Mutational analysis of a nanobody designed against a Microbacterium helix-turn-helix regulator

The target is a helix-turn-helix transcriptional regulator from Microbacterium, and the sequence used may represent a single domain of it. The binder is a 116-residue nanobody (VHH). All structures and binding effects described here are computed rather than measured, and they may be mistaken.

Target sequence: MTERIPRNPRAALVDQWPDTPTSDPAGEAVRRFVLNLRDALGDRSVRAVARDAGLDERTIRHVLAGSVWPDLLTVSRLERAVGVNLYPGAN

Starting nanobody: EVQLVESGGGLVQAGGSLRLSCAASGSVSSKDRRGWYRQAPGKQRVVVASIFPDGNSLYSNSVKGRFTISRDNAKNTVYLQMNSLKPEDTAVYYCWLRSLSDESYWGQGTQVTVSS

In silico complex, binder last:
């Protein structure tokens, strides 16, 4: 069967997630999102941010690990919870 | 062991500018992530800006277009140029370093006060 959904974001990485850039544009966008989220978290626990965002803590951990593609709802709630645009724009 | 020293804070009128500096010493690398956070009275500490080793930068929505983060790797120093300052920018500003081993280090904080 033909796969219609891209593999997880880290699948294109040769080296260590999320520190190593990738040539896959979608994977790179999520990689930058993850790095931005880690910076925006600061001292706050993933659990605390999940509570503020109204998200399951495991969902955030999977996004940080690069094992799932974050959906728009997850992106939106995280950005509101941390007060920062985390997802890189086209520019 | 990493030590961070902020400077450049102070009192300024709305519409004015300040430049914060943060010198890092100890076990530091040009590949460390660097940034600035701020904490207003009674509020949580929030990110203002961060800069990656490649120079790409993240800004909070409240400061984008007005603040610029930069780094000088030769001096192990990061800067925050703050233009068009507003009273709501009043806070203690902390510099931050995240090491390659994912440990976070914080400066002592420098007060920025913007009068209307």
């Amino acid at each position: 069967m033909t796969e219609r959904i891209p593999r997880n974001p880290r699948a294109a990485l040769v080296d260590q997630w999320p520190d190593t850039p990738t040539s896959d544009p979608a994977g790179e966008a999520v990689r930058r999102f993850v790095l931005n989220l880690r910076d925006a978290l600061g001292d706050r626990s993933v659990r605390a941010v999940a509570r503020d965002a109204g998200l399951d803590e495991r969902t955030i951990r999977h996004v940080l690990a690069g094992s799932v593609w974050p959906d728009l709802l997850t992106v939106s709630r995280l950005e509101r919870a941390v007060g920062v645009n985390l997802y890189p724009g086209a520019n | 062991e990493v030590q961070l020293v902020e400077s450049g804070g102070g009192l300024v009128q709305a519409g004015g500018s300040l430049r914060l500096s943060c010198a890092a010493s100890g076990s530091v690398s040009s590949k460390d992530r660097r940034g600035w956070y701020r904490q207003a009275p009674g509020k949580q500490r929030v990110v203002v800006a961060s800069i990656f080793p490649d120079g790409n930068s993240l800004y909070s929505n409240s400061v984008k277009g007005r603040f610029t983060i930069s780094r000088d790797n030769a001096k192990n120093t990061v800067y925050l140029q703050m233009n068009s300052l507003k009273p709501e920018d009043t806070a203690v500003y902390y510099c931050w370093l995240r090491s390659l081993s994912d440990e976070s280090y914080w400066g002592q904080g420098t007060q920025v006060t913007v009068s209307s």

The site centres on a helical stretch of the target that presents L35, N36, R38, D39 and A40, with R32 just before it. Loop residues surround it, including D19, G42 to R44 and G83 to N85. The starting nanobody meets this surface with all three CDRs and part of its framework. Numbering is sequential along each chain and follows no antibody scheme. Every mutation is in the nanobody, and each variant is made from and compared with the current lead, initially the starting design.

1. D54Y weakens the modelled interaction. In the current lead, D54 of CDR2 forms a salt bridge with target R32. Tyrosine removes the negative charge and adds a bulky ring, and either change might be responsible. The variant has no reliable pose from which to judge, and it is not kept.

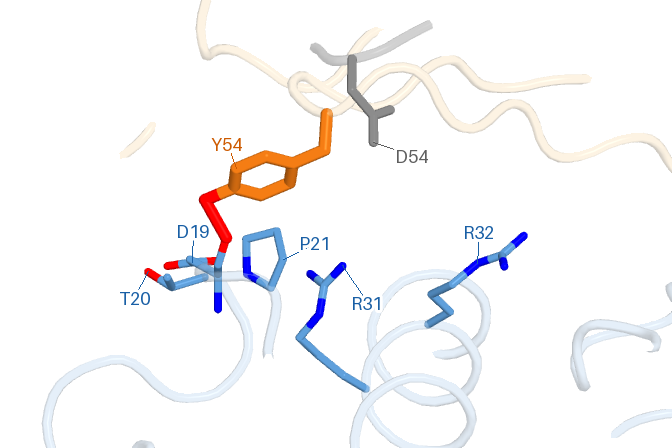
D54Y near target R31, R32 and D19, with the old side chain in gray, the new one in orange and target residues in blue. Only one of the repeated predictions is pictured each time, with dashes for its possible hydrogen bonds; some don't hold up in repeat predictions, and the text doesn't count them.

2. R33E is predicted to destabilize the complex severely. R33, in CDR1, lies against target L35 and forms a salt bridge with target D39. No dependable binding mode emerges with glutamate, plausibly because it replaces an attraction to D39 with repulsion. The nanobody retains R33.

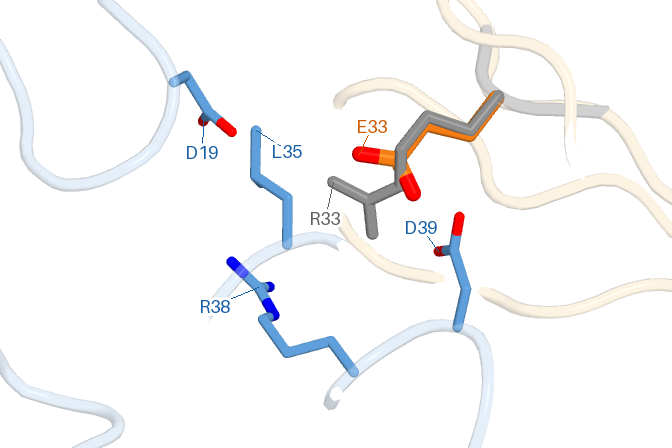
R33E beside target L35, R38 and D39, with the variant laid onto the earlier design's pose.

3. F52I leaves predicted binding essentially unchanged. The CDR2 phenylalanine rests against target R32, L35 and N36, whereas isoleucine makes no persistent contact. Nanobody D54 and N56 also lose hold of target R32, while framework Y37 gains a hydrogen bond to the backbone of target G42. Both the ring and the D54 salt bridge appear dispensable here, so loss of that bridge may not fully explain variant 1. The current lead stands.

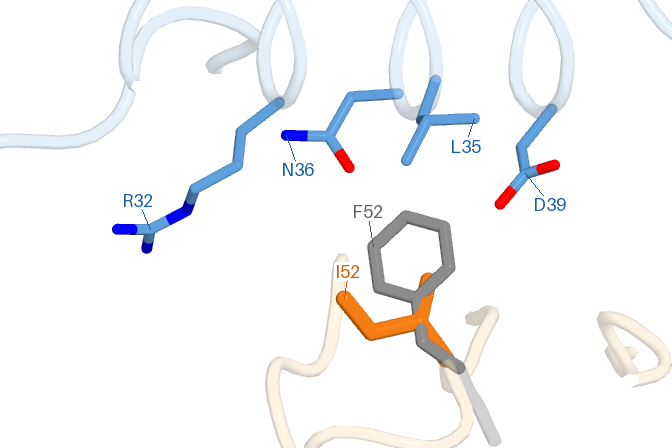
F52I with target R32, L35, N36 and D39.

4. With R33D + F52V, the modelled interaction gets much weaker. The nanobody gives up the arginine that pairs with target D39 and the ring that covers target R32, L35 and N36, and it can no longer be placed with confidence. Variants 2 and 3 make the charge reversal at position 33 the likelier cause, although neither mutation is tested alone. The pair is discarded.

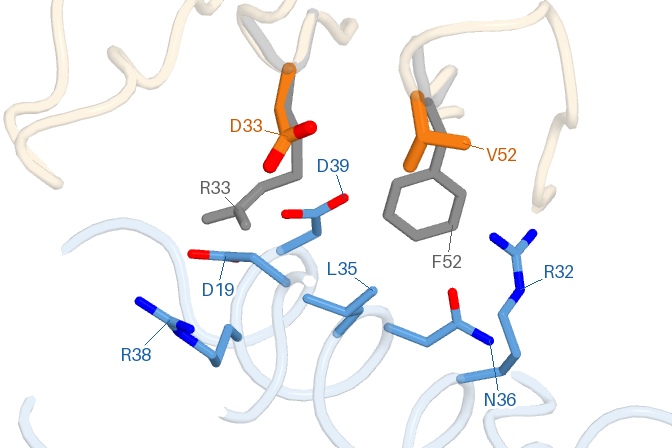
R33D + F52V near target R32, L35, N36 and D39, with the variant laid onto the earlier design's pose.

5. D54G + D102E is predicted to destabilize the complex. Nanobody D54 pairs with target R32, and D102 in CDR3 pairs with target R38. Glycine removes the first side chain and loosens the backbone, while glutamate keeps the second charge but extends its reach. The resulting pose is uncertain and the two effects cannot be separated. Neither mutation is kept.

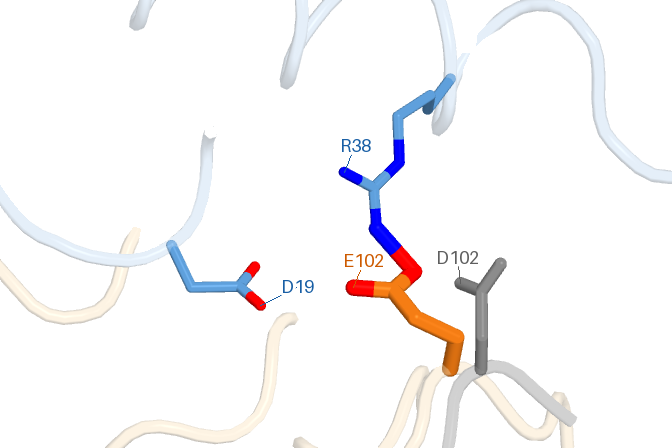
D102E with target D19 and R38.

6. N56E has no appreciable effect on the modelled interaction. The CDR2 asparagine lies against target R32, and glutamate turns that contact into a salt bridge. The charges are complementary, but an exposed ion pair may gain little over interacting with water. The current lead keeps N56.

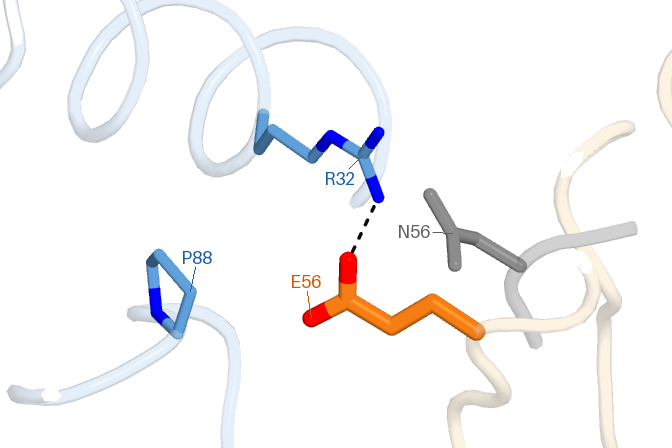
N56E with target R32 and P88.

7. L58Y makes the modelled interaction far weaker. Leucine at this CDR2 position fits against target N36 and V84, bridging the helix and a neighbouring loop. The tyrosine variant yields no trustworthy pose, which suggests that the space suits a compact aliphatic group better than a long, rigid ring with a polar tip. L58 stays.

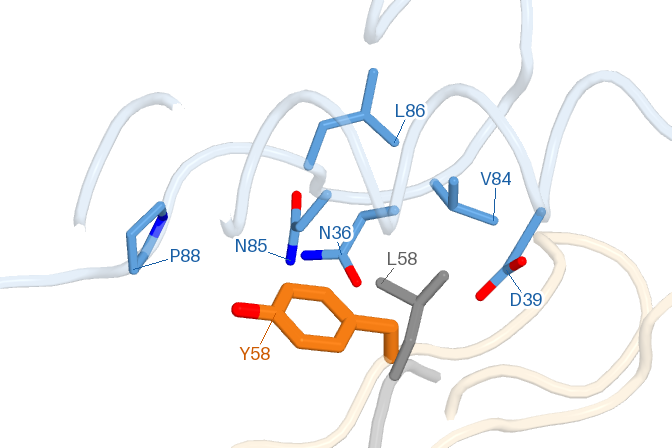
L58Y among target N36, D39, V84 and L86.

8. R98D is about neutral for predicted stability. In the current lead, R98 of CDR3 sits close to the like charge of target R38, and aspartate converts this into a salt bridge. However, nanobody D102 now lies against the similarly charged target D19. Nanobody V47 gains contact with target D39, but Y37, Q44 and N56 lose their packing against target G42, R44 and R32, respectively. These gains and losses may cancel, and the mutation is not adopted.

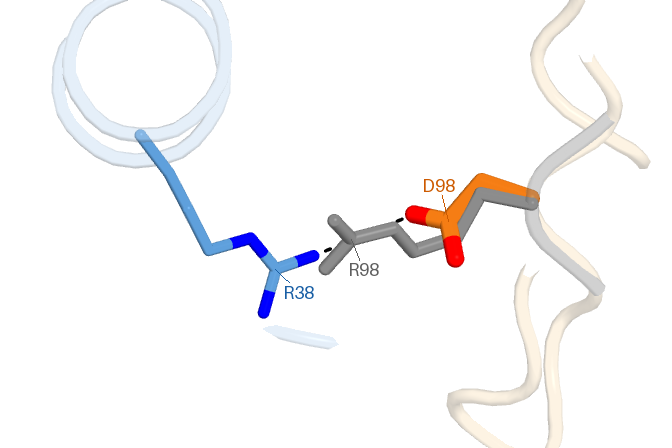
R98D beside target R38, with the old binder laid onto the new pose.

9. For R33Y, the prediction is a strongly destabilized complex, with no well-defined pose. Tyrosine could in principle cover target L35 and donate a hydrogen bond, but it cannot reproduce the arginine's salt bridge with target D39. Because even an uncharged replacement fares so poorly, the positive charge or shape of arginine probably matters in its own right. R33 is retained.

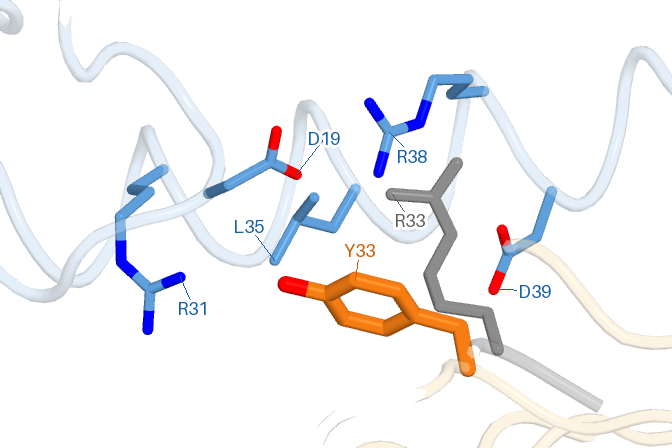
R33Y with target L35, R38 and D39.

10. F52L produces no clear change in predicted binding. Leucine only grazes target L35, N36 and D39, in place of the fuller contact that phenylalanine makes with target R32, L35 and N36. The salt bridge from nanobody D54 to target R32 again disappears. As with isoleucine, the smaller side chain is tolerated without benefit, and the current lead is unchanged.

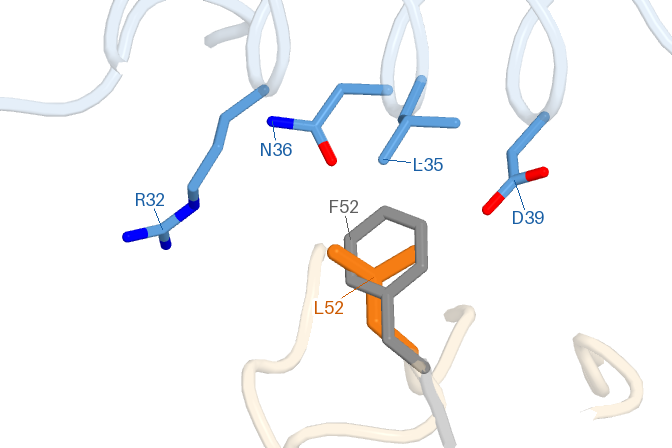
F52L with target R32, L35, N36 and D39.

11. S99R strengthens the modelled interaction. Neither serine nor arginine at this CDR3 position touches the target consistently. Instead, the adjacent nanobody R98 gains a salt bridge with target D39, and nanobody R33 packs against that same aspartate. The benefit therefore seems indirect, perhaps arising from a shift in the loop that turns R98 toward an acidic partner. This variant becomes the current lead.

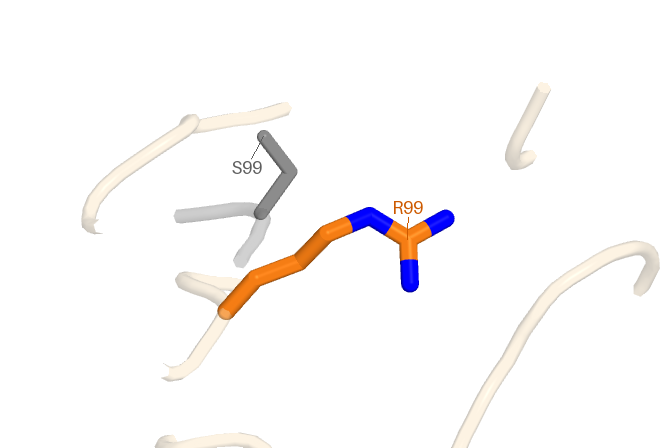
S99R, with no target residue close enough to be drawn.

12. R33M + L100F is predicted to destabilize the complex markedly. In the current lead, R33 packs and pairs with target D39, while L100 in CDR3 rests on target D19. Methionine is long and flexible but uncharged, phenylalanine adds bulk, and the variant has no credible pose. The result matches the other replacements of R33, though L100F may contribute. Both are dropped.

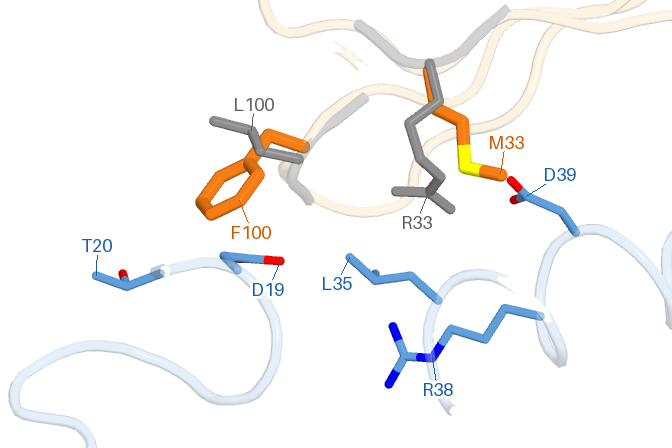
R33M + L100F near target D19, L35 and D39, with the variant laid onto the earlier design's pose.

13. L100K is predicted to stabilize the complex. Leucine packs against target D19, whereas lysine only brushes it and forms no salt bridge. Elsewhere, nanobody R33 shifts its packing from target D39 to L35, Y37 gains contact with target D39, and L58 reaches target L86. Nanobody S50 loses its hydrogen bond and packing with target D39. A positive charge near D19 could help at a distance, but the contacts offer no clear explanation. K100 joins R99 in the current lead.

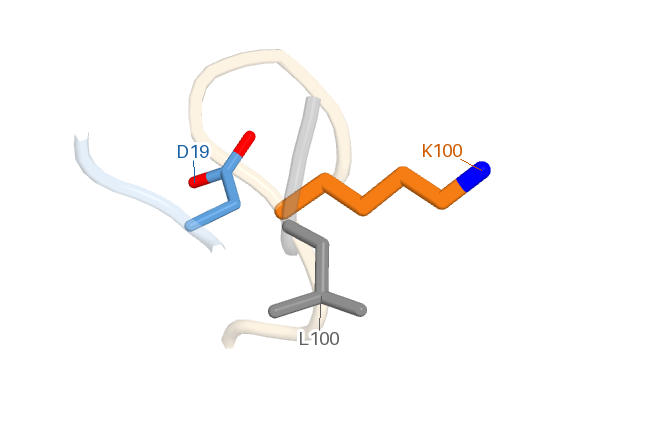
L100K beside target D19.

14. With F52T + S104A, the modelled interaction is about as strong as before. Threonine gives up the ring's contacts with target R32, L35 and N36, and CDR3 position 104 has no lasting contact in either form. Nanobody R33, S50 and Y37 gain hydrogen bonds to target N36, D39 and the G42 backbone, respectively. Against this, the D54 salt bridge is lost, as is the packing of Y37 on target D39 and of L58 on target L86. The exchange appears even, and the pair is not carried forward.

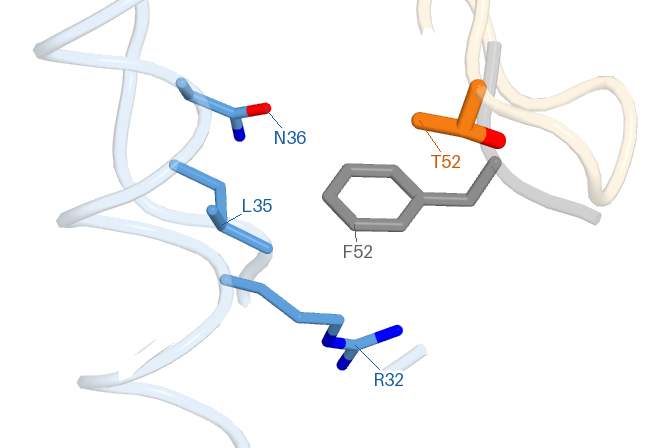
F52T with target R32, L35 and N36.

15. W96N makes the modelled interaction stronger. The tryptophan at the base of CDR3 lies against target D39, while asparagine has no regular contact with the target. Nanobody S50 recovers its hydrogen bond and packing with D39, although R33, L58 and S101 lose contacts with target L35, L86 and D19, respectively. Removing a large ring may let the carboxylate settle among polar partners. N96 is added to the current lead.

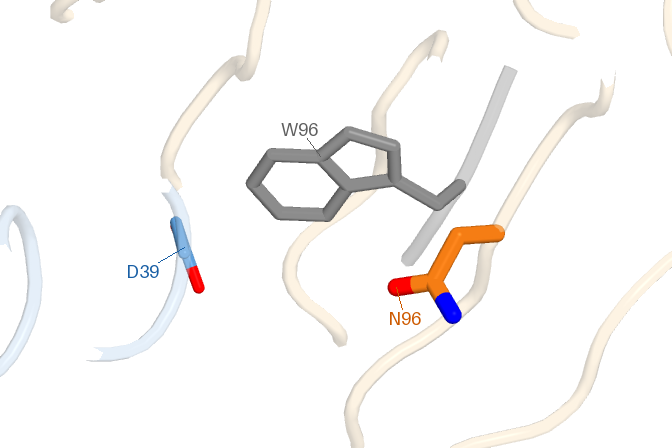
W96N beside target D39.

16. F52T + K100L is predicted to stabilize the complex. Threonine again relinquishes the contacts with target R32, L35 and N36. The restored leucine lies against target D19, as lysine does in the current lead, and its backbone gains a hydrogen bond to target R38. Nanobody R33 now packs against target L35 and hydrogen bonds to N36, and nanobody R98 rests on target R38. The D54 salt bridge and a backbone hydrogen bond from nanobody S101 to target D19 are lost. Neither mutation can be credited alone, and variants 13 and 14 suggest that their effects depend on the surrounding sequence. Both are kept.

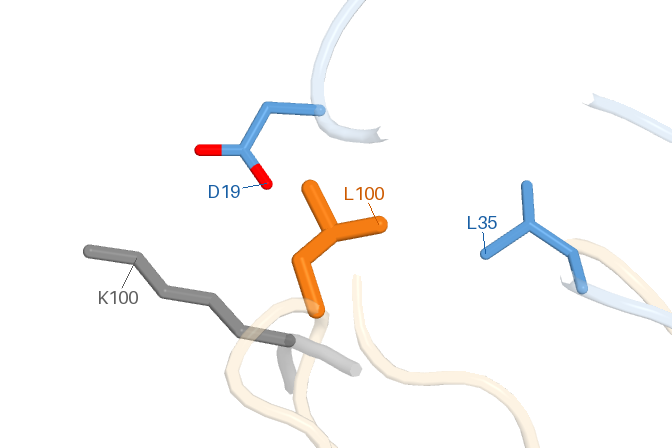
K100L with target D19 and L35.

Variant 16 is the best design overall. It differs from the start by F52T + W96N + S99R, position 100 having returned to leucine. Its interface is modelled with confidence and its predicted binding is much stronger than that of the start, although none of the three new side chains makes steady contact with the target.

Final nanobody: EVQLVESGGGLVQAGGSLRLSCAASGSVSSKDRRGWYRQAPGKQRVVVASITPDGNSLYSNSVKGRFTISRDNAKNTVYLQMNSLKPEDTAVYYCNLRRLSDESYWGQGTQVTVSS

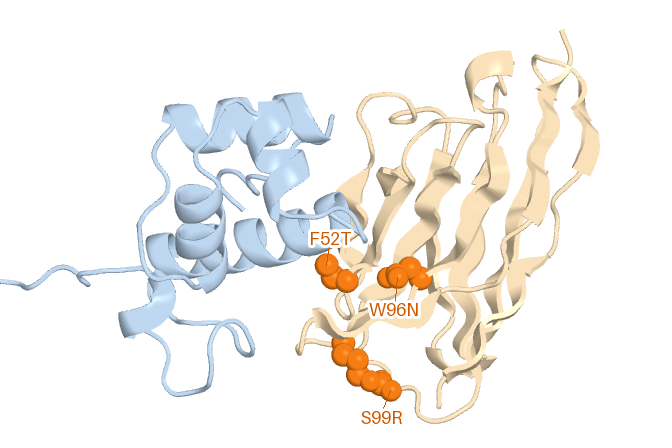
The whole final complex, with the target in pale blue, the binder in pale orange and side chains that differ from the start as orange spheres.

The predictions favor a binder organized around target D39, with salt bridges from nanobody R33 and R98 and hydrogen bonds from S50 to its side chain and Y37 to its backbone. R33 also engages target L35 and N36, and every variant that replaces it fares much worse. Leucine is preferred to tyrosine at nanobody position 58, against target N36 and V84. In the final model, acidic D102 and the L100 backbone hold target R38. The framework extends the interface, with V47 on target A40, Q44 on target R44, R45 and W106 at target D43, and N61 at target G83, though these positions are untested.

Around this core, the predictions favor asparagine over tryptophan at nanobody position 96 and arginine over serine at 99. Position 52 tolerates smaller side chains, and the choice between leucine and lysine at 100 appears to depend on context. Adding salt bridges at 56 or 98 to target R32 or R38 brings no predicted gain by itself. The changes to avoid are replacing R33, placing tyrosine at 54 or 58, and combining D54G with D102E.